# Side-chain replacements in a nanobody against a YtkA-like domain

The starting design is a nanobody modelled against a YtkA-like domain-containing protein from Macrococcus. All structures and outcomes described here are computed, and none is an experimental measurement.

Target sequence: MKKLFIIAASALMLTACGQETQQEGHEGHGTHSESKSVTPLTVDLKVPAKAKAGDSVKITATVKHGKTFVNEADEVMFEIIKDKDMKNSVKEKVKKAKDGVYTLEYTFKEKGNYNVISHVTAHNQHTMPNADIVVE

Starting nanobody: QVQLVESGGGLVQAGGSLRLSCAASGSTSRIQLMGWYRQAPGKERELVAAIVSGIDKIYYADSVKGRFTISRDNAKNTVYLQMNSLKPEDTAVYYCAAQLYFQNYFYWGQGTQVTVSS

Here is the predicted structure of the unmutated complex.
Amino acid sequence: MKKLFIIAASALMLTACGQETQQEGHEGHGTHSESKSVTPLTVDLKVPAKAKAGDSVKITATVKHGKTFVNEADEVMFEIIKDKDMKNSVKEKVKKAKDGVYTLEYTFKEKGNYNVISHVTAHNQHTMPNADIVVE
Amino acid sequence: QVQLVESGGGLVQAGGSLRLSCAASGSTSRIQLMGWYRQAPGKERELVAAIVSGIDKIYYADSVKGRFTISRDNAKNTVYLQMNSLKPEDTAVYYCAAQLYFQNYFYWGQGTQVTVSS
């Protein structure tokens, strides 16, 4: 899972039907292969695994471009899907970050199994890691 | 599981056009992202264009904006990349990619070569 974020992902993870992997460093290009036409956009999404209905939950996406925190992403949107109901998701934009961290404080009003997707667009890249949370 | 089959690559002179197609089969109703990536020799794979259906967004790399158009035929589960005003620097293997809801990894096609001669 995490390796898919490396966008590498967009580049590297899965060259053969989903895998990745694994070509780190592309060093071997021999030519001036370290052409750095694409520095990866990465997102570390943190969502608590459980919460109680009615509690406020802190959800964060930490966004980096290479080693640099991204405070001015073109867009960060959290999509929240209850019980796999993809057609009725909640979408919440977060415009401001501190040290690359975009934070959503969200109250889950109903019990259920939720999936949270962080849609991040920056540096001509889009990545969208997701995580589950059980609300009891 | 999703399979992706690309077609439409080839050799074209600078200034010309090509249209790539990618047909998806399998668990296609769960596809959240479909799009195109490319990888030139000696470079990392990079986003070209993508459609993200859950949020109704289309993304383009800056290098292709205004020249390339991504579109989707939902009935056929197929995405297209119309590539106009091609440049030698567009030469690459173009890969179709898809990401499903509730998964953190991509499915990739086998790739189709696009070569733009000057």
């Amino acid at each position: 899972m995490k390796k898919l974020f490396i966008i590498a992902a967009s580049a590297l993870m899965l060259t053969a039907c989903g895998q990745e992997t694994q070509q780190e460093g592309h060093e071997g290009h021999g030519t001036h292969s370290e052409s750095k036409s694409v520095t990866p956009l990465t997102v570390d999404l943190k969502v608590p695994a459980k919460a109680k209905a009615g509690d406020s939950v802190k959800i964060t996406a930490t966004v980096k471009h290479g080693k640099t925190f991204v405070n001015e992403a073109d867009e960060v949107m959290f999509e929240i899907i209850k019980d796999k109901d993809m057609k009725n998701s909640v979408k919440e934009k977060v415009k401001k970050a501190k040290d690359g961290v975009y934070t959503l404080e969200y109250t889950f009003k109903e019990k259920g199994n939720y999936n949270v997707i962080s849609h991040v667009t920056a540096h001509n890249q889009h990545t969208m890691p997701n995580a589950d949370i059980v609300v009891e | 599981q999703v399979q992706l089959v690309e077609s439409g690559g080839g050799l074209v002179q600078a200034g010309g056009s090509l249209r790539l197609s990618c047909a998806a089969s399998g668990s296609t109703s769960r596809i959240q992202l479909m799009g195109w990536y490319r990888q030139a020799p000696g470079k990392e794979r990079e986003l070209v264009a993508a459609i993200v259906s859950g949020i109704d967004k289309i993304y383009y790399a800056d290098s292709v904006k205004g020249r390339f158009t991504i579109s989707r035929d939902n009935a056929k589960n197929t995405v297209y990349l119309q590539m106009n005003s091609l440049k030698p620097e567009d030469t690459a293997v173009y890969y179709c990619a898809a990401q499903l809801y509730f998964q953190n990894y991509f499915y990739w096609g086998q790739g189709t070569q696009v070569t733009v001669s000057s």

Numbering is sequential along each chain and follows no antibody scheme.

The nanobody sits across the target's strands and adjoining loops. In CDR3, Tyr101 and Phe102 cover a largely hydrophobic patch around target Ile81 and Met86, while Gln103 and Asn104 hydrogen-bond to target Asn130. Binder Gln32, Leu33 and Gln99 gather around target Met128. In CDR2, Ile55 rests on target Met77 and His119, Lys57 forms a salt bridge with target Glu75, and Tyr59 meets target Thr121 and His126. Each design is compared with the working design, the best one up to that point.

## 1. Tyr59Phe + Phe106Asn

Predicted affinity increases, and this becomes the working design. Without its hydroxyl, binder residue 59 gives up hydrogen bonds to target Thr121 and His126 but still packs against both in a shifted pose, suggesting that the ring suffices. Residue 106 in CDR3 has no steady target contact before or after. The gain cannot be assigned to either replacement alone.

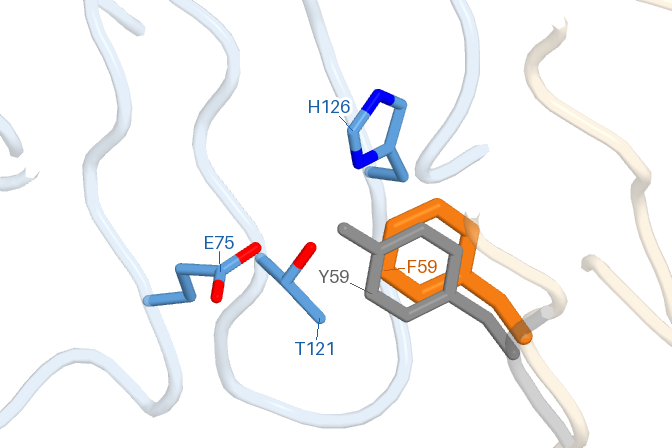
Tyr59Phe near target Glu75, Thr121 and His126, with the old side chain gray, the new one orange and target residues blue. Throughout, dashed lines are the polar contacts of just the one model drawn; only those that persist from model to model count as bonds in the text.

## 2. Phe102Ala

The modelled interaction gets much weaker, and Phe102 stays. Its ring lies against target Ile81, Lys84, Met86 and Asn115, a surface that a methyl group cannot cover. With alanine the nanobody has no reliably predicted placement, so the ring probably serves as an anchor.

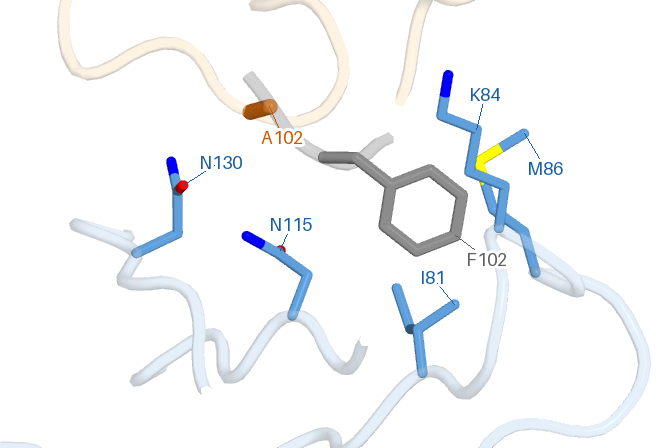
Phe102Ala with target Ile81, Lys84, Met86, Asn115 and Asn130.

## 3. Val52Ile + Gln99Arg

This pair is predicted to improve binding and is carried forward. The larger Ile52 in CDR2 keeps valine's contact with target His126 and also reaches Met128. Arg99 packs on that methionine as glutamine did, adding a hydrogen bond to its backbone. As the pose shifts, binder Phe59 gains target Asn124 and Gln125. Any of these additions could contribute.

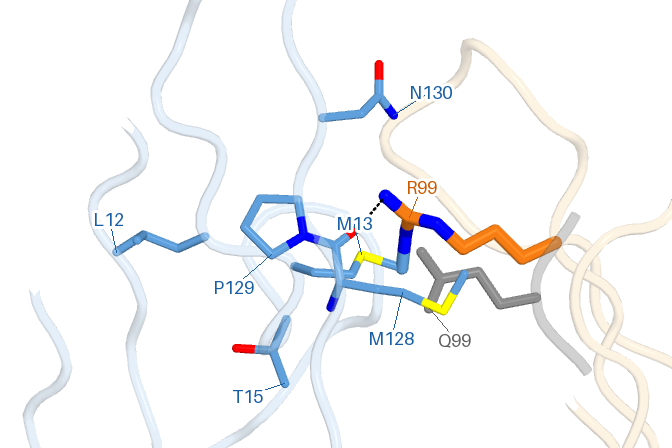
Gln99Arg near target Met128, Pro129 and Asn130.

## 4. Arg99Leu + Asn104His

Predicted affinity is essentially unchanged, and the working design stands. Leu99 still packs on target Met128 but cannot bond to its backbone, and His104 merely rests against target Asn130, where asparagine made hydrogen bonds. These polar links appear dispensable, although the replacements could offset each other.

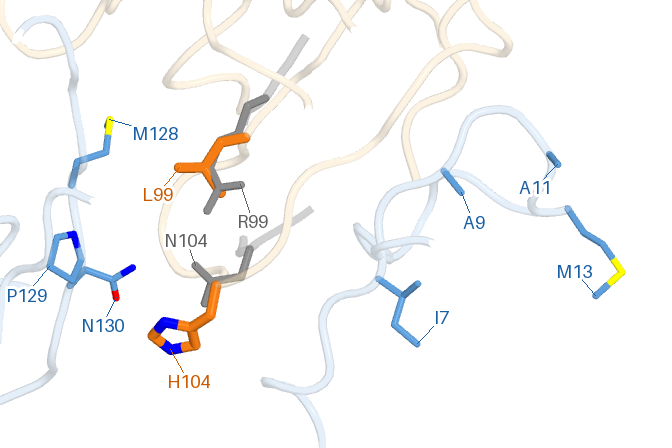
Asn104His + Arg99Leu near target Met128, Pro129 and Asn130.

## 5. Ile52His + Tyr105Glu

The calculation strongly disfavors this design, which is dropped. His52 keeps isoleucine's packing and adds a hydrogen bond to target His126. However, the pose moves: binder Ile55 leaves target Met77 and His119, and binder Gln32 loses a hydrogen bond to target Glu79. These losses may outweigh the new bond. Residue 105 in CDR3 has no steady contact in either form, though an indirect effect is possible.

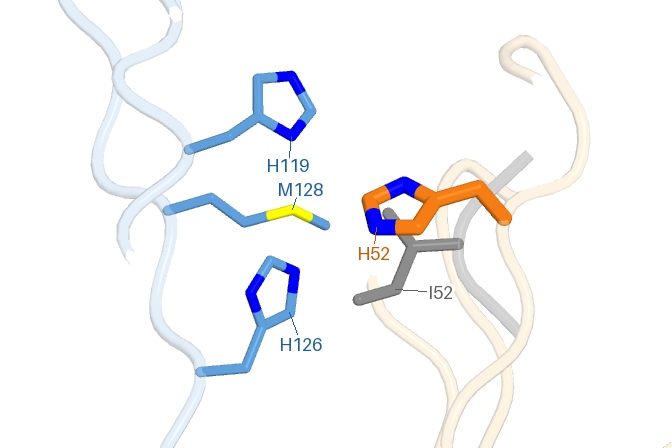
Ile52His with target His119, His126 and Met128.

## 6. Gly54Leu

Predicted affinity is lower, so glycine is retained. In CDR2, Gly54 only grazes target Glu79, Ser89 and Lys91, whereas leucine settles against target Met86 in an altered pose that lacks binder Gln32's bond to Glu79. A bulky side chain may not fit beside the polar surface that glycine faces.

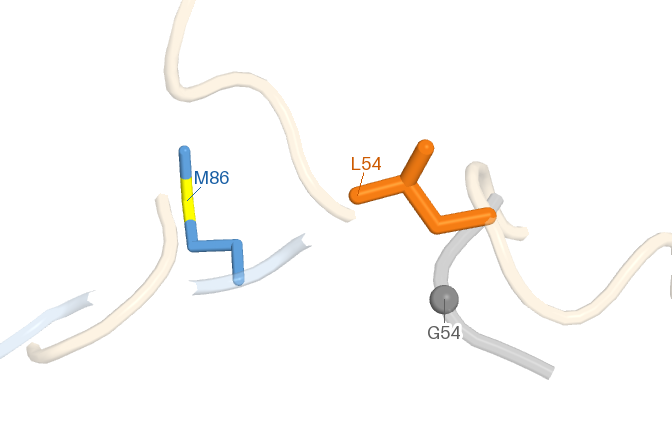
Gly54Leu with target Met86, the old binder superimposed on the new pose.

## 7. Phe102Tyr + Asn104Ala

Predicted affinity decreases sharply, and neither replacement is kept. Tyr102 touches the same target residues as phenylalanine, but Ala104 loses hold of target Asn130. Binder Ile52 also slips off target Met128, and Ile55 off target Met77. The added hydroxyl may suit the hydrophobic patch poorly, but this pair does not isolate its effect.

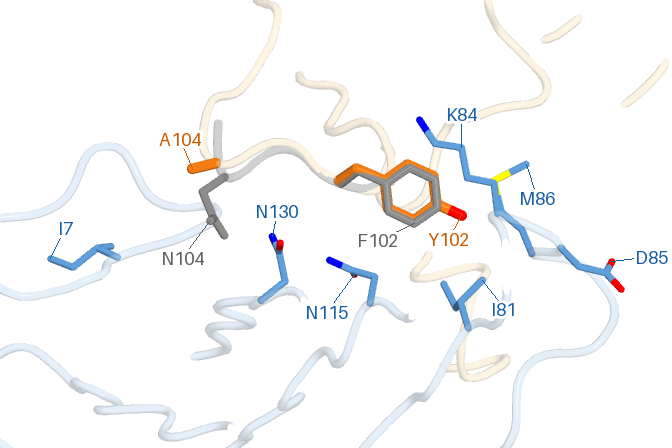
Phe102Tyr + Asn104Ala with target Ile81, Lys84, Met86, Asn115 and Asn130.

## 8. Tyr101Asp + Phe102Tyr

These replacements are predicted to impair binding severely and are discarded. No dependable pose emerges. Tyr101 normally covers target Ile81, Met86 and Ile117, and a short, charged aspartate is probably a poor partner for those nonpolar side chains. Tyr102 may add to the loss.

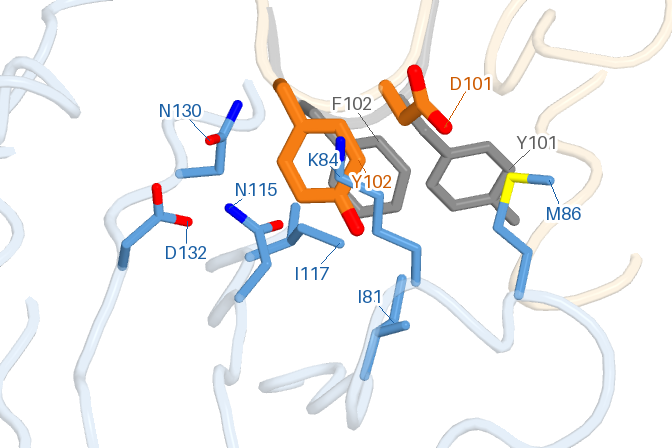
Tyr101Asp + Phe102Tyr superimposed on the earlier pose, with target Ile81, Lys84, Met86, Asn115 and Ile117.

## 9. Asn104Ser

The modelled interaction is about as strong as before, and Asn104 remains. Serine barely reaches target Asn130, forfeiting asparagine's hydrogen bonds, while binder Tyr101 gains a bond to target Glu79. Asparagine thus seems optional, which points tentatively to Tyr102 as the larger problem in design 7.

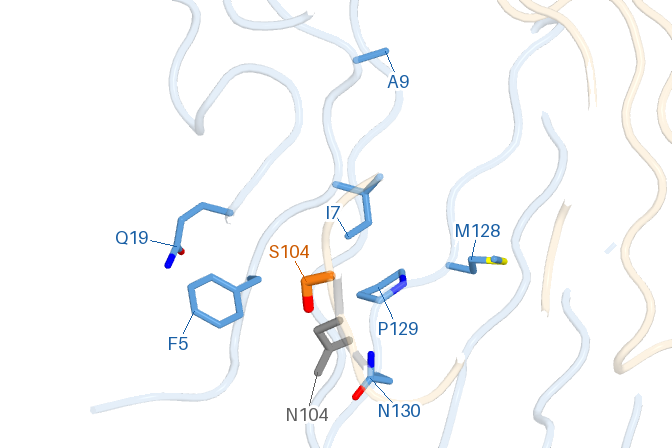
Asn104Ser near target Met128, Pro129 and Asn130.

## 10. Leu33Val

Predicted affinity is much lower, and leucine stays in CDR1. Valine still touches target Met128, but the pose changes. Binder Arg99 no longer packs on that methionine, Gln32 loses its bond to target Glu79, and Asn104 loses its bond to the backbone of target Asn130. Leucine's extra reach may set the spacing these contacts need.

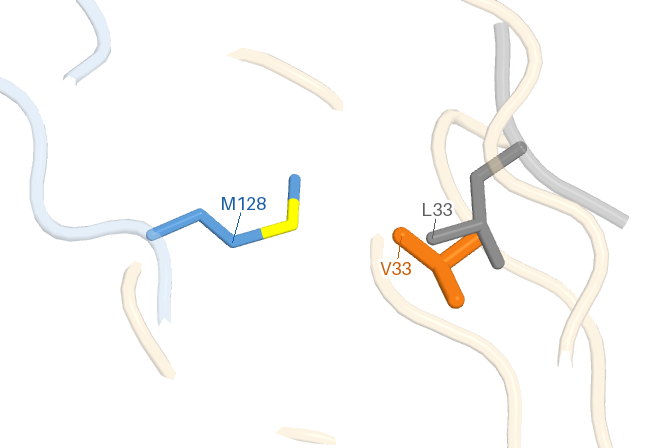
Leu33Val with target Met128.

## 11. Phe59Tyr + Gln99 restored by Arg99Gln

The modelled interaction gets weaker, so both reversions are rejected. Tyr59 hydrogen-bonds to target Asn124 but gives up phenylalanine's packing on target Gln125 and His126. Gln99 lacks arginine's bond to the backbone of target Met128, and binder Ile52 loses contact with that residue. The new hydrogen bonds apparently do not compensate, though either reversion could be responsible.

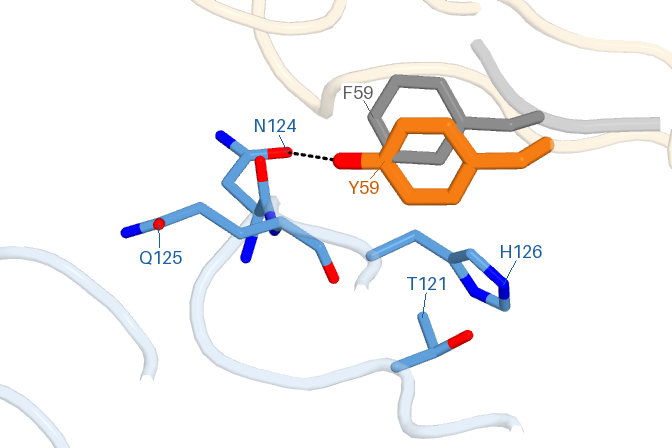
Phe59Tyr with target Thr121, Asn124, Gln125 and His126.

## 12. Gln32Asn

The calculation favors this replacement, and it enters the working design. The shorter amide in CDR1 keeps both the bond to target Glu79 and the packing on target Met128. In the adjusted pose, binder Tyr101 also bonds to Glu79, and framework Asp62 bonds to target Asn124. A better overall fit may explain the gain, even though binder Ile52 leaves Met128 and Lys57 approaches the like-charged target Lys93.

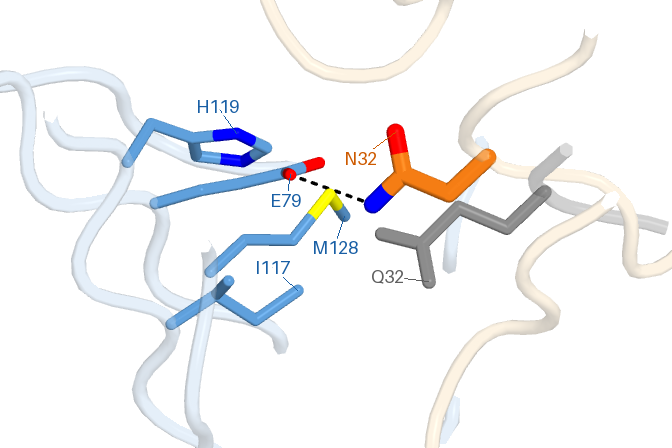
Gln32Asn with target Glu79, Ile117, His119 and Met128.

## 13. Tyr107Asp

Predicted affinity is higher, and Asp107 is adopted. The pose shifts, but neither side chain at this CDR3 position touches the target consistently. The contacts do not explain the gain.

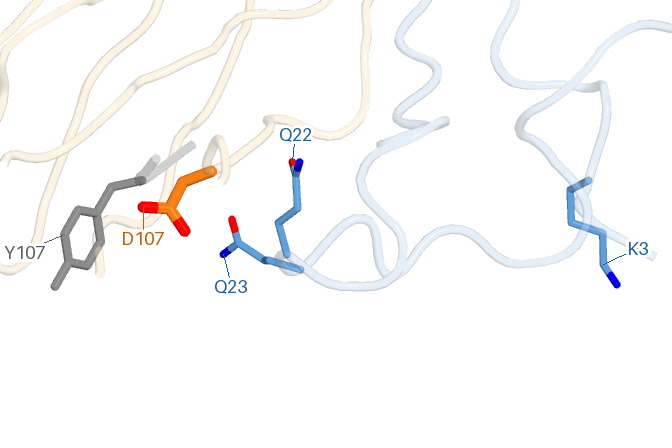
Tyr107Asp with target Lys3, Gln22 and Gln23.

## 14. Tyr101Val + Tyr105His

A large drop in predicted affinity follows, and both tyrosines stay. Val101 touches target Ile81 and Met86 but misses Ile117 and Glu79, and neighboring binder Phe102 loses Ile81 and Met86. Residue 105 remains without steady contact. Hydrophobicity alone seems insufficient at position 101, although His105 may share responsibility.

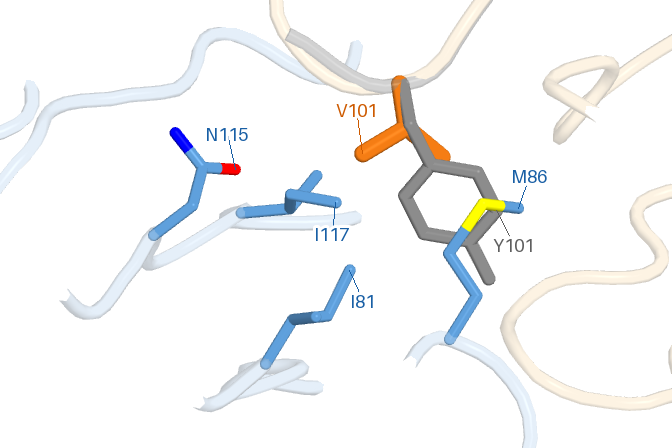
Tyr101Val with target Ile81, Met86, Asn115 and Ile117, the old binder superimposed on the new pose.

## 15. Asn32Lys + Lys57Gly

This pair is strongly disfavored by the calculation and is set aside. Lys32 turns a hydrogen bond with target Glu79 into a salt bridge, while binder Tyr101 loses its own bond to Glu79. Gly57 removes the salt bridge to target Glu75, along with the like-charge approach to target Lys93. The new ion pair apparently cannot make up for the lost interactions.

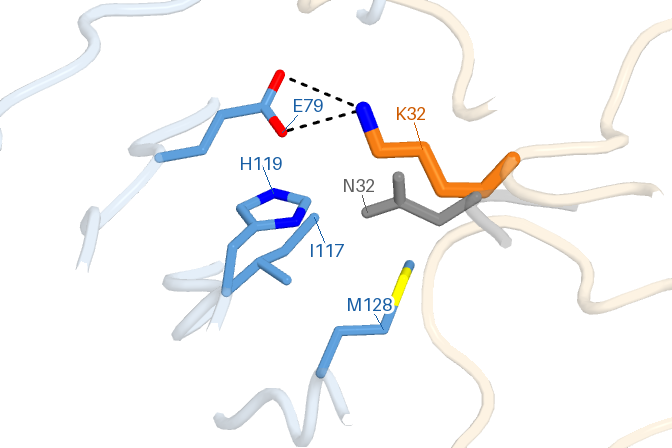
Asn32Lys with target Glu79, Ile117, His119 and Met128.

## 16. Phe102Leu + Tyr105Phe

Predicted affinity falls steeply, leaving the working design as it is. Leu102 keeps contact with target Lys84 and Asn115 but loses Ile81 and Met86, probably because it lacks the ring's breadth. Phe105, like tyrosine, has no steady contact, and its contribution is unresolved.

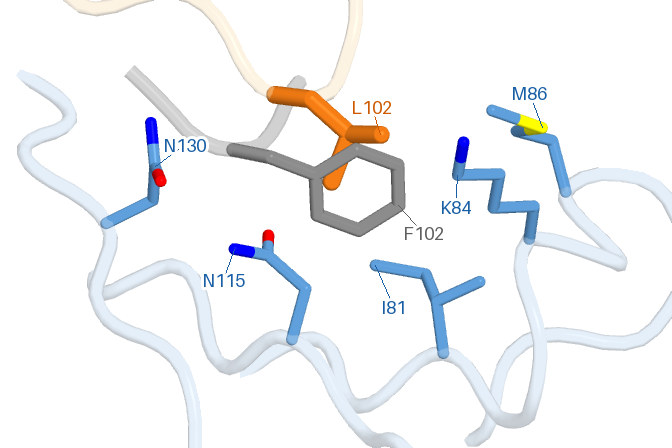
Phe102Leu with target Ile81, Lys84, Met86, Asn115 and Asn130.

## 17. Tyr101Arg

Arginine is predicted to impair binding greatly and is not kept. It forms a salt bridge with target Glu79 and touches target Ile81 and Met86, but loses Ile117. As with aspartate and valine, the likely deficit is a broad ring to cover the hydrophobic patch.

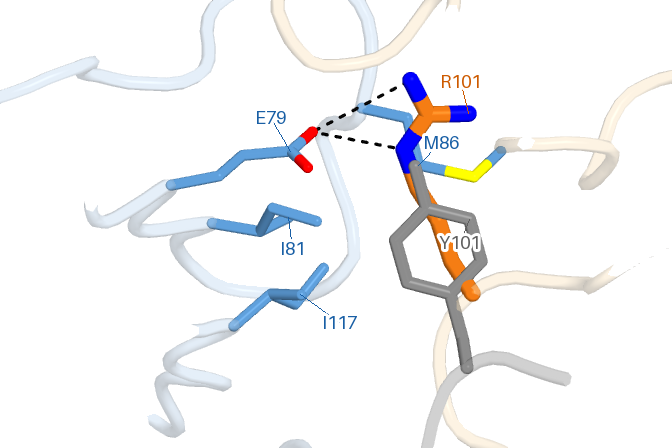
Tyr101Arg with target Glu79, Ile81, Met86 and Ile117.

## The final design and what the target favors

Design 13 is the best overall, carrying Gln32Asn + Val52Ile + Tyr59Phe + Gln99Arg + Phe106Asn + Tyr107Asp. Its predicted affinity is far higher than that of the starting design, and its interface is modelled with confidence.

Final nanobody: QVQLVESGGGLVQAGGSLRLSCAASGSTSRINLMGWYRQAPGKERELVAAIISGIDKIFYADSVKGRFTISRDNAKNTVYLQMNSLKPEDTAVYYCAARLYFQNYNDWGQGTQVTVSS

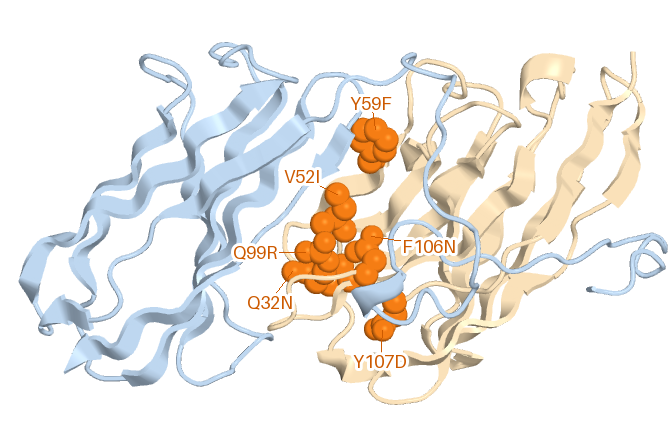
The final complex, with the target pale blue, the binder pale orange and side chains that differ from the start as orange spheres.

The predictions favor an aromatic pair, binder Tyr101 and Phe102, over target Ile81, Met86 and Ile117, with the tyrosine also bonding to target Glu79. Around target Met128, they favor leucine at binder position 33 and the short amide of asparagine at 32. Arg99 belongs to the best combination, though leucine appears tolerated there.

In CDR2, the preferred set is Ile52 against target His126, a small Gly54, Ile55 on target Met77 and His119, Lys57 opposite target Glu75, and Phe59 along target Thr121, Asn124 and Gln125. Evidence for binder positions 52, 57 and 59 comes only from paired replacements, and position 55 is untested. Binder position 104 accepts serine, and 107 favors aspartate for reasons that remain unclear.

The calculations argue against shrinking or charging the aromatic pair, shortening binder Leu33 and adding bulk at Gly54. Binder Phe102Tyr and replacements of Tyr105 also warrant caution, since they appear only in strongly disfavored pairs. On this target, a new hydrogen bond or salt bridge is not predicted to pay off when it comes at the cost of established packing.